Nanobody variants against a Planctomycetota HIT domain-containing protein

The target is a HIT domain-containing protein from Planctomycetota, possibly a single domain of it: MQYIDQIREDECFLCDAIGAESSQDAQNLVLWRTPYCFAICNRFPYTNGHLLIAPIEHKAELSDLTREELLGLFDAVCKMQLLLKSVMNPDGFNIGLNFGRAAGAGLLEHLHIHIVPRWEGDTNFMPVIGDAKVIPESLSALYRRLRQALEKDTGRG

The starting nanobody (VHH) is: EVQLVESGGGLVQPGGSLTLSCAASGFTVSTSAMAWYRQAPGKKRELVAGILVPGYTEYMDSVKGRFTISRDNAKNSVYLQMNSLRAEDTAVYYCAADPALQRDEYDYWGQGTLVTVSS

Structure prediction before any mutation:
Amino acid sequence: MQYIDQIREDECFLCDAIGAESSQDAQNLVLWRTPYCFAICNRFPYTNGHLLIAPIEHKAELSDLTREELLGLFDAVCKMQLLLKSVMNPDGFNIGLNFGRAAGAGLLEHLHIHIVPRWEGDTNFMPVIGDAKVIPESLSALYRRLRQALEKDTGRG
Amino acid sequence: EVQLVESGGGLVQPGGSLTLSCAASGFTVSTSAMAWYRQAPGKKRELVAGILVPGYTEYMDSVKGRFTISRDNAKNSVYLQMNSLRAEDTAVYYCAADPALQRDEYDYWGQGTLVTVSS
Repeated sequence: MQYIDQIREDECFLCDAIGAESSQDAQNLVLWRTPYCFAICNRFPYTNGHLLIAPIEHKAELSDLTREELLGLFDAVCKMQLLLKSVMNPDGFNIGLNFGRAAGAGLLEHLHIHIVPRWEGDTNFMPVIGDAKVIPESLSALYRRLRQALEKDTGRG
Repeated sequence: EVQLVESGGGLVQPGGSLTLSCAASGFTVSTSAMAWYRQAPGKKRELVAGILVPGYTEYMDSVKGRFTISRDNAKNSVYLQMNSLRAEDTAVYYCAADPALQRDEYDYWGQGTLVTVSS
């Protein structure tokens, strides 16, 4: 159990991204950091603007979260949803967690919340949209747009 | 430039009511944690009421049921409705904002508005 946890943590892209110096955030697509959680652009988005929100610590279960982490995650989800709404004007959102990865690659993973902006008709092209071939904006362009909006939103622009 | 401008303070009789307003510019209220603090003479500044991004509110015990924090996102403003005012509510009231959700401190503060409750 302990050895498995170390291997998964060593192979965790979320831990790698948040553990790097903040000067690397643009390279690692880390959009925003708080003391308890962070937001990162998904490199393999279902739709344009697909974000992940995760606790700083590598925790696999909702029951492992402290009250401060739970509150911080909810605040962050709300903030990022509103940011995406103002920047991209989606028709809606799918927000949630995926548990029970049947692949059996490990019993422990880094918990994260998906925020997926949705537009009417996008479900008819789910495999194509999920392949990112129909997404018209590069990840670097999206990242810059969201960073600029976040800086303005927080009074740092 | 970030600004928080409080208004609505003044002199009021015990049992009276006041509405404090905080107009914000340079950041977005609807995606910030917002709060009202107060400081009476000779006392430490204390949290009176807070409102989180999802709209969840918190109050200090002595004001529960008498004060209501609210916001108007279209006007980028926060309010404190104060009812059944008492002499111990006399203080300078400050609007505070945490747009970055750092949770340990508020980045921005207003200049304060004085509320005096006396006969």

Numbering runs sequentially along each chain, not by an antibody scheme. All structures and binding outcomes here are predictions, with no measured affinities behind them.

The site on the target comprises a helical stretch around D75, C78, K79 and L82, the segment from W32 to Y36, and the C-terminal residues near T154. In the starting design, the nanobody's CDR1 spans the helix and the C-terminal end, CDR2 rests against target C78, and CDR3 reaches all three regions. Each candidate is built from the running best, initially the starting design, and compared with it.

With L52→Y + Q102→F, the modelled interaction gets weaker. Binder L52 only grazes target L71 and D75, and binder Q102 lies lightly against target R33, T34 and P35. The candidate cannot be placed reliably on the target, so a lack of room for the aromatic rings is only a guess.

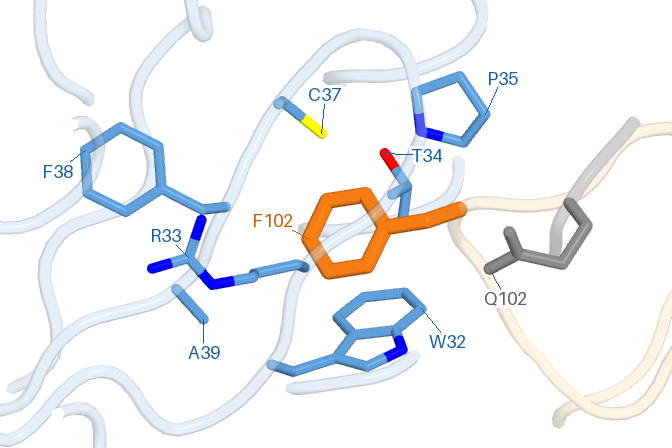
Q102→F is laid onto the earlier design's pose near target R33, T34 and P35, with the old side chain gray, the new one orange and target residues blue. Here and below, any dashes link polar atoms that lie close in one sampled model; some don't hold up in repeat predictions, and the text doesn't count them.

F27→S + V53→S is expected to reduce affinity. Binder F27 rests on target T154, and binder V53 on target C78. No dependable pose emerges, but small, polar serines would plausibly give up nonpolar packing in both places.

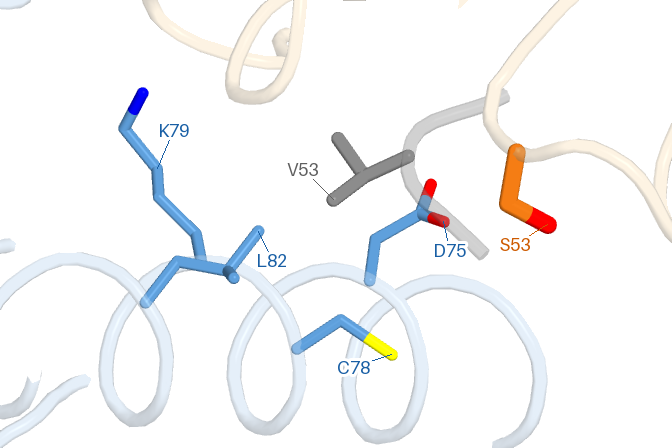
V53→S is overlaid on the earlier pose beside target D75, C78, K79 and L82.

L52→K + A100→R makes the modelled interaction much stronger and becomes the running best. Where the alanine hardly reached the target, binder R100 makes a backbone hydrogen bond with target W32 and lies against target T154 and R156, despite the latter's like charge. Binder K52 only brushes target D75, while binder Y56 gains packing and a hydrogen bond there. Arginine's reach is a likely contributor, although the pair does not isolate it.

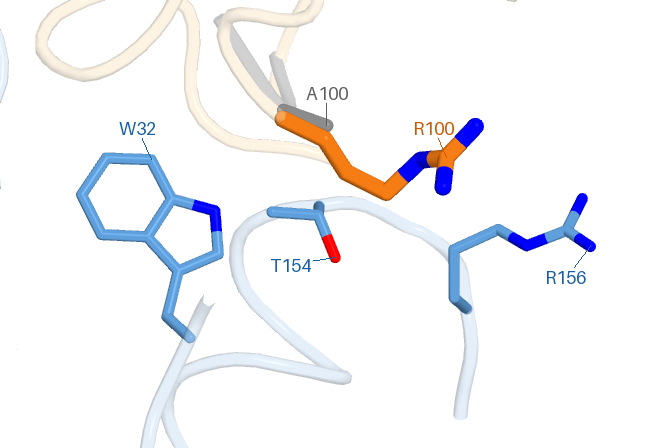
A100→R is shown with target W32, T154 and R156.

For P54→A + P99→E, predicted affinity falls sharply. In the running best, binder P54 sits against target D75 and C78, while binder P99 has a backbone hydrogen bond with target K79 and touches target T154. The new contacts are uncertain. Proline restricts the backbone, so replacing both may loosen the loops.

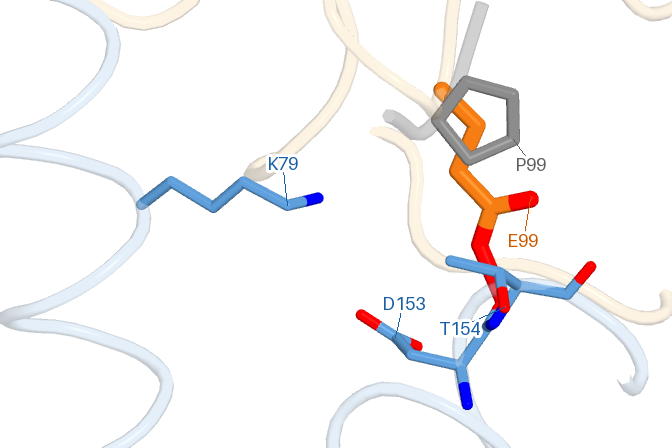
P99→E is shown with target K79, D153 and T154.

The candidate F27→W + T28→I has a much weaker modelled interaction. Binder T28 normally holds target D153 through backbone-to-backbone and side-chain hydrogen bonds, next to binder F27 on target T154. Isoleucine lacks the hydroxyl and tryptophan needs more room, but without a trustworthy pose neither explanation can be confirmed.

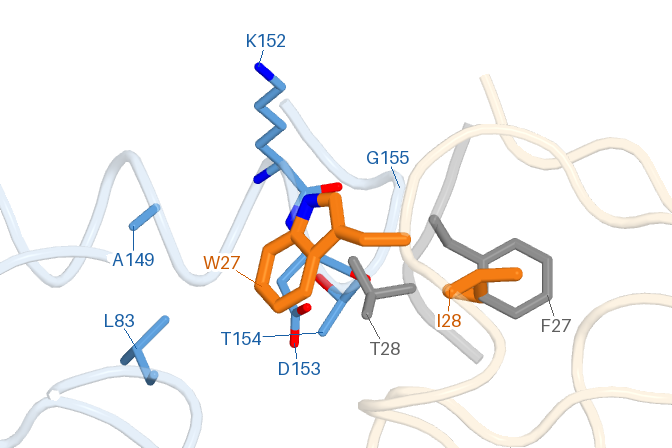
F27→W + T28→I is overlaid on the earlier pose near target K152, D153, T154 and G155.

K52→L + R100→H is expected to lower affinity. Binder H100 hydrogen-bonds to target T154 and R156 but lacks the arginine's backbone bond with target W32. At target D75, binder L52 gains packing and binder V53 a backbone hydrogen bond, while binder Y56 lets go. Binder T28 also loses its packing against target D153. The new contacts apparently do not make up for the old ones.

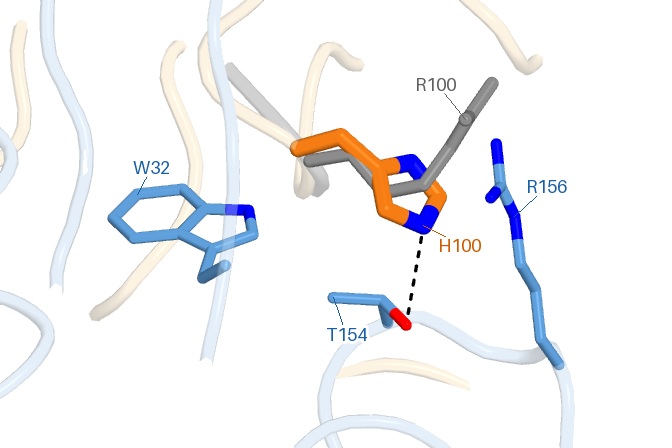
R100→H appears beside target W32, T154 and R156.

With S30→R + Y56→F, the modelled interaction weakens. Binder R30 settles against target L82, which the serine scarcely reached. Binder F56 keeps the ring's contact with target L71 but loses both packing and the hydrogen bond at target D75, and binder T28 no longer packs against target D153. The missing tyrosine hydroxyl is a plausible cause.

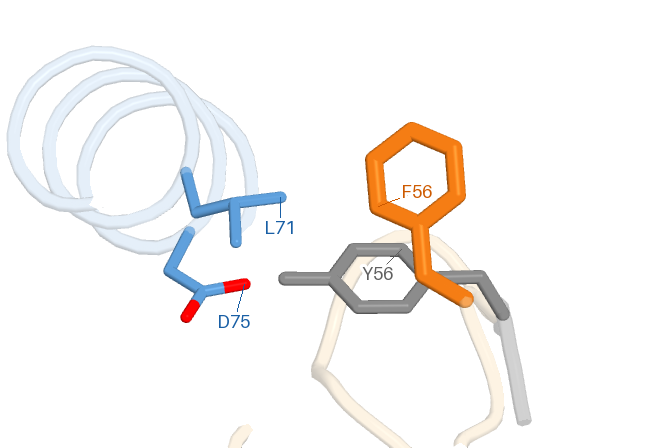
Y56→F is shown with target L71 and D75.

Y56→F + Q102→F is expected to reduce affinity greatly. These mutations remove the polar groups with which binder Y56 bonds to target D75 and binder Q102 to the backbone of target R33. The model finds no convincing placement. Both mutations have already appeared in unfavorable pairs, but neither has been tested alone.

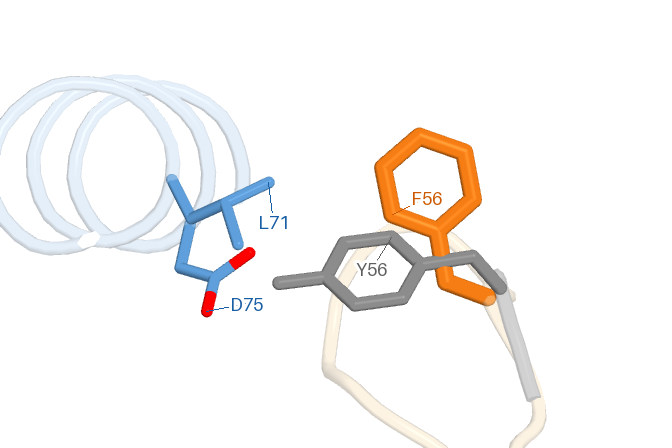
Y56→F is laid onto the earlier pose next to target L71 and D75.

After T31→I + Q102→I, the modelled interaction is far weaker. Binder T31 had a backbone hydrogen bond with target K79 and leaned on target L82, and binder Q102 bonded to the backbone of target R33. The new arrangement is unresolved. Isoleucine may crowd the helix at the first position, and its side chain cannot hydrogen-bond at the second.

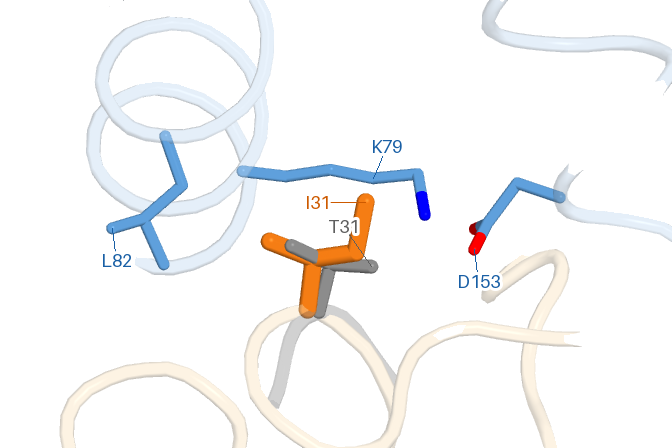
T31→I appears with target K79, L82 and D153.

P99→H + R103→V brings a large drop in predicted affinity. Binder R103 lies against target Y36 and forms a salt bridge with target D75, which valine cannot do. Histidine replaces the proline beside target K79 and T154. With no reliable structure for the candidate, lost charge pairing and a changed CDR3 shape both remain possible causes.

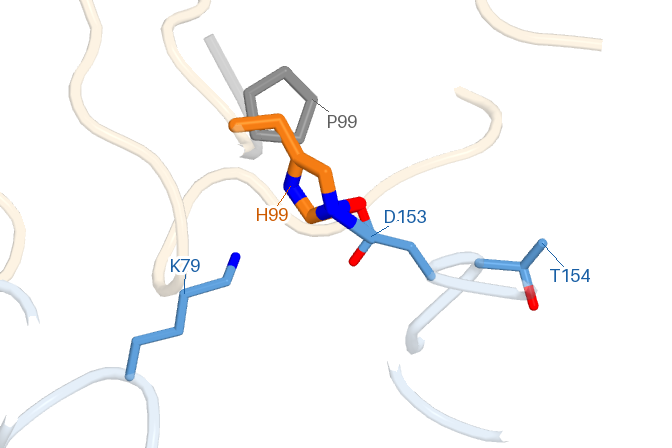
P99→H is shown beside target K79, D153 and T154.

The modelled interaction gets much weaker with T28→K + T31→D. The binder's two threonines had engaged target D153, K79 and L82. Lysine near target D153 and aspartate near target K79 look complementary on paper, yet no credible pose results. Compact shape may matter more here than matching charges.

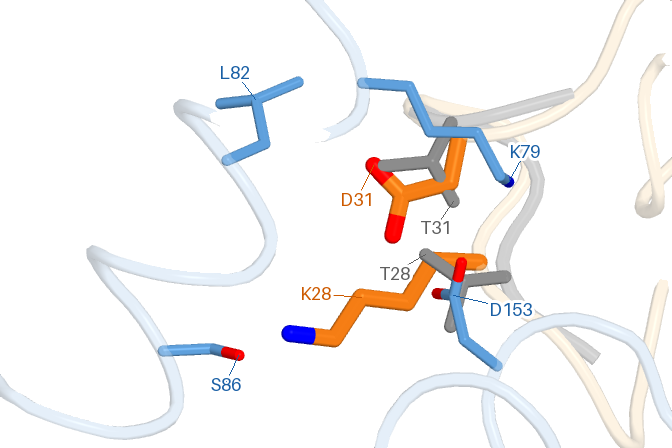
T28→K + T31→D is overlaid on the earlier pose with target K79, L82, S86 and D153.

S30→R + P54→A is expected to enhance affinity, and both mutations are carried forward. Binder R30 again meets target L82. Binder A54 and V53 form backbone hydrogen bonds with target D75, and the valine also packs against it. Binder Y56 leaves that aspartate to bond with target R67, and binder T28 loses packing against target D153. Unlike proline, alanine has a backbone NH to offer a carboxylate, which may explain the gain. Both mutations appeared earlier in unfavorable pairs, which now casts suspicion on their partners, Y56→F and P99→E.

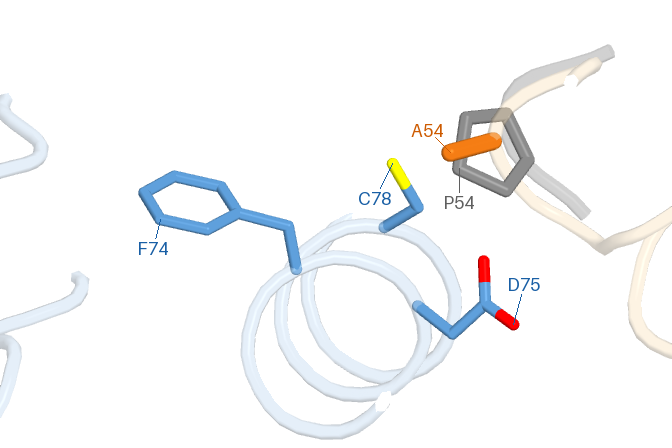
P54→A is shown with target F74, D75 and C78.

With K52→L + Q102→M, the modelled interaction gets stronger, making this the running best. Binder L52 fits against target L71 and D75, where lysine made little contact. Binder M102 trades the hydrogen bond to target R33 for packing against target P35, perhaps because its flexible chain fits where phenylalanine and isoleucine may not. Binder V53 also reaches target K79, and binder E58 forms a salt bridge with target R67. Since leucine is acceptable here, the earlier decline with K52→L + R100→H more likely came from the histidine.

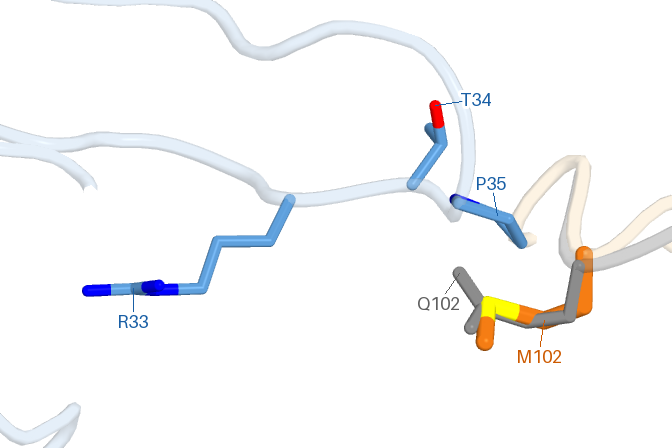
Q102→M appears beside target R33, T34 and P35.

P99→Q + R100→I is expected to cut affinity severely. Binder Q99 still touches target T154 but loses the backbone hydrogen bond with target K79. Binder I100 rests on target T34, giving up target W32, T154 and R156. Among other shifts, binder M102 moves from target P35 to target Y36, and binder T31 loses a hydrogen bond to target D153. Packing gained by binder T28 and A54 does not appear to compensate.

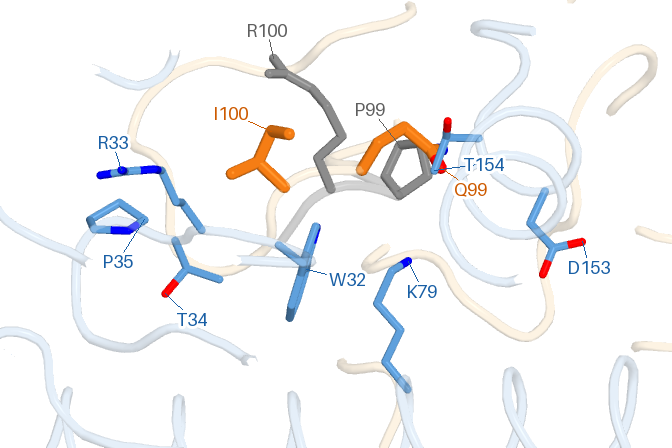
P99→Q + R100→I is shown with target W32, T34, K79 and T154.

L52→F + Y108→W leaves the modelled interaction much weaker. Binder F52 covers the same target residues as leucine. Binder W108 merely lies against target T154 and G155, whose backbone the tyrosine hydrogen-bonded. Nearby, binder F27 loses target T154 and binder T28 its backbone pairing with target D153. On the helix, binder Y56 gains target L71 while binder V53 loses target K79. The pattern suggests that tryptophan unsettles the hold on the target's C-terminal end, though phenylalanine may share the blame.

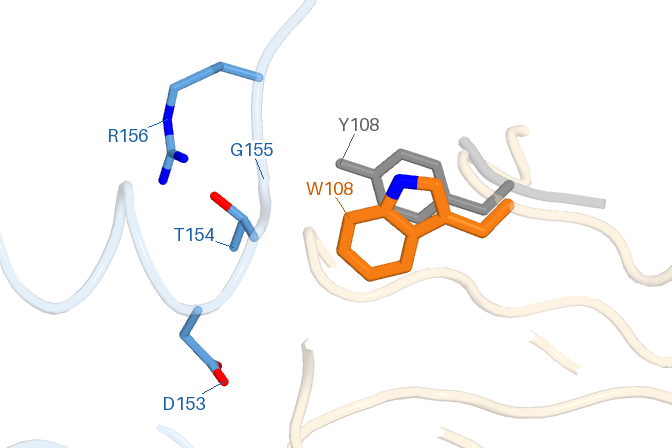
Y108→W appears with target D153, T154, G155 and R156.

The best design overall differs from the start by S30→R + P54→A + A100→R + Q102→M, with binder position 52 back at leucine. Its interface is modelled with confidence, and its predicted interaction is far stronger than that of the starting design. Its sequence is: EVQLVESGGGLVQPGGSLTLSCAASGFTVRTSAMAWYRQAPGKKRELVAGILVAGYTEYMDSVKGRFTISRDNAKNSVYLQMNSLRAEDTAVYYCAADPRLMRDEYDYWGQGTLVTVSS

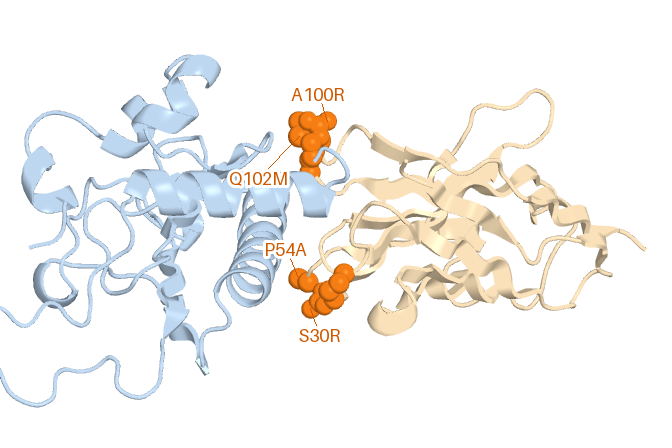
The whole final complex is shown with the target pale blue, the binder pale orange and the side chains that differ from the start as orange spheres.

The predictions favor a binder that holds all three parts of the site, although paired mutations make each single-residue preference an inference. Along the helix, they favor backbone hydrogen bonds from binder V53 and A54 to target D75, with modest nonpolar side chains at binder positions 52 and 53. Binder Y56 and E58 supply a hydroxyl and a negative charge for target R67, and the long side chain of binder R30 reaches target L82.

At the target's C-terminal end, they favor an aromatic ring at binder F27, small hydroxyl-bearing residues at binder T28 and T31, and the hydrogen-bonding tyrosine at binder position 108. In CDR3, the binder's rigid P99 and long R100 link that end to target K79 and W32, while binder L101, M102 and R103 cover target W32, P35 and Y36 respectively.

The predictions disfavor candidates with aromatic rings at binder position 52, phenylalanine or isoleucine at 102, or replacements for binder F27, T28, T31, Y56, P99, R100 or Y108. The pairs that put serine at binder position 53 or valine at 103 also fare poorly. Close fit and preserved backbone hydrogen bonds appear to be better guides on this surface than added bulk or charge matching alone.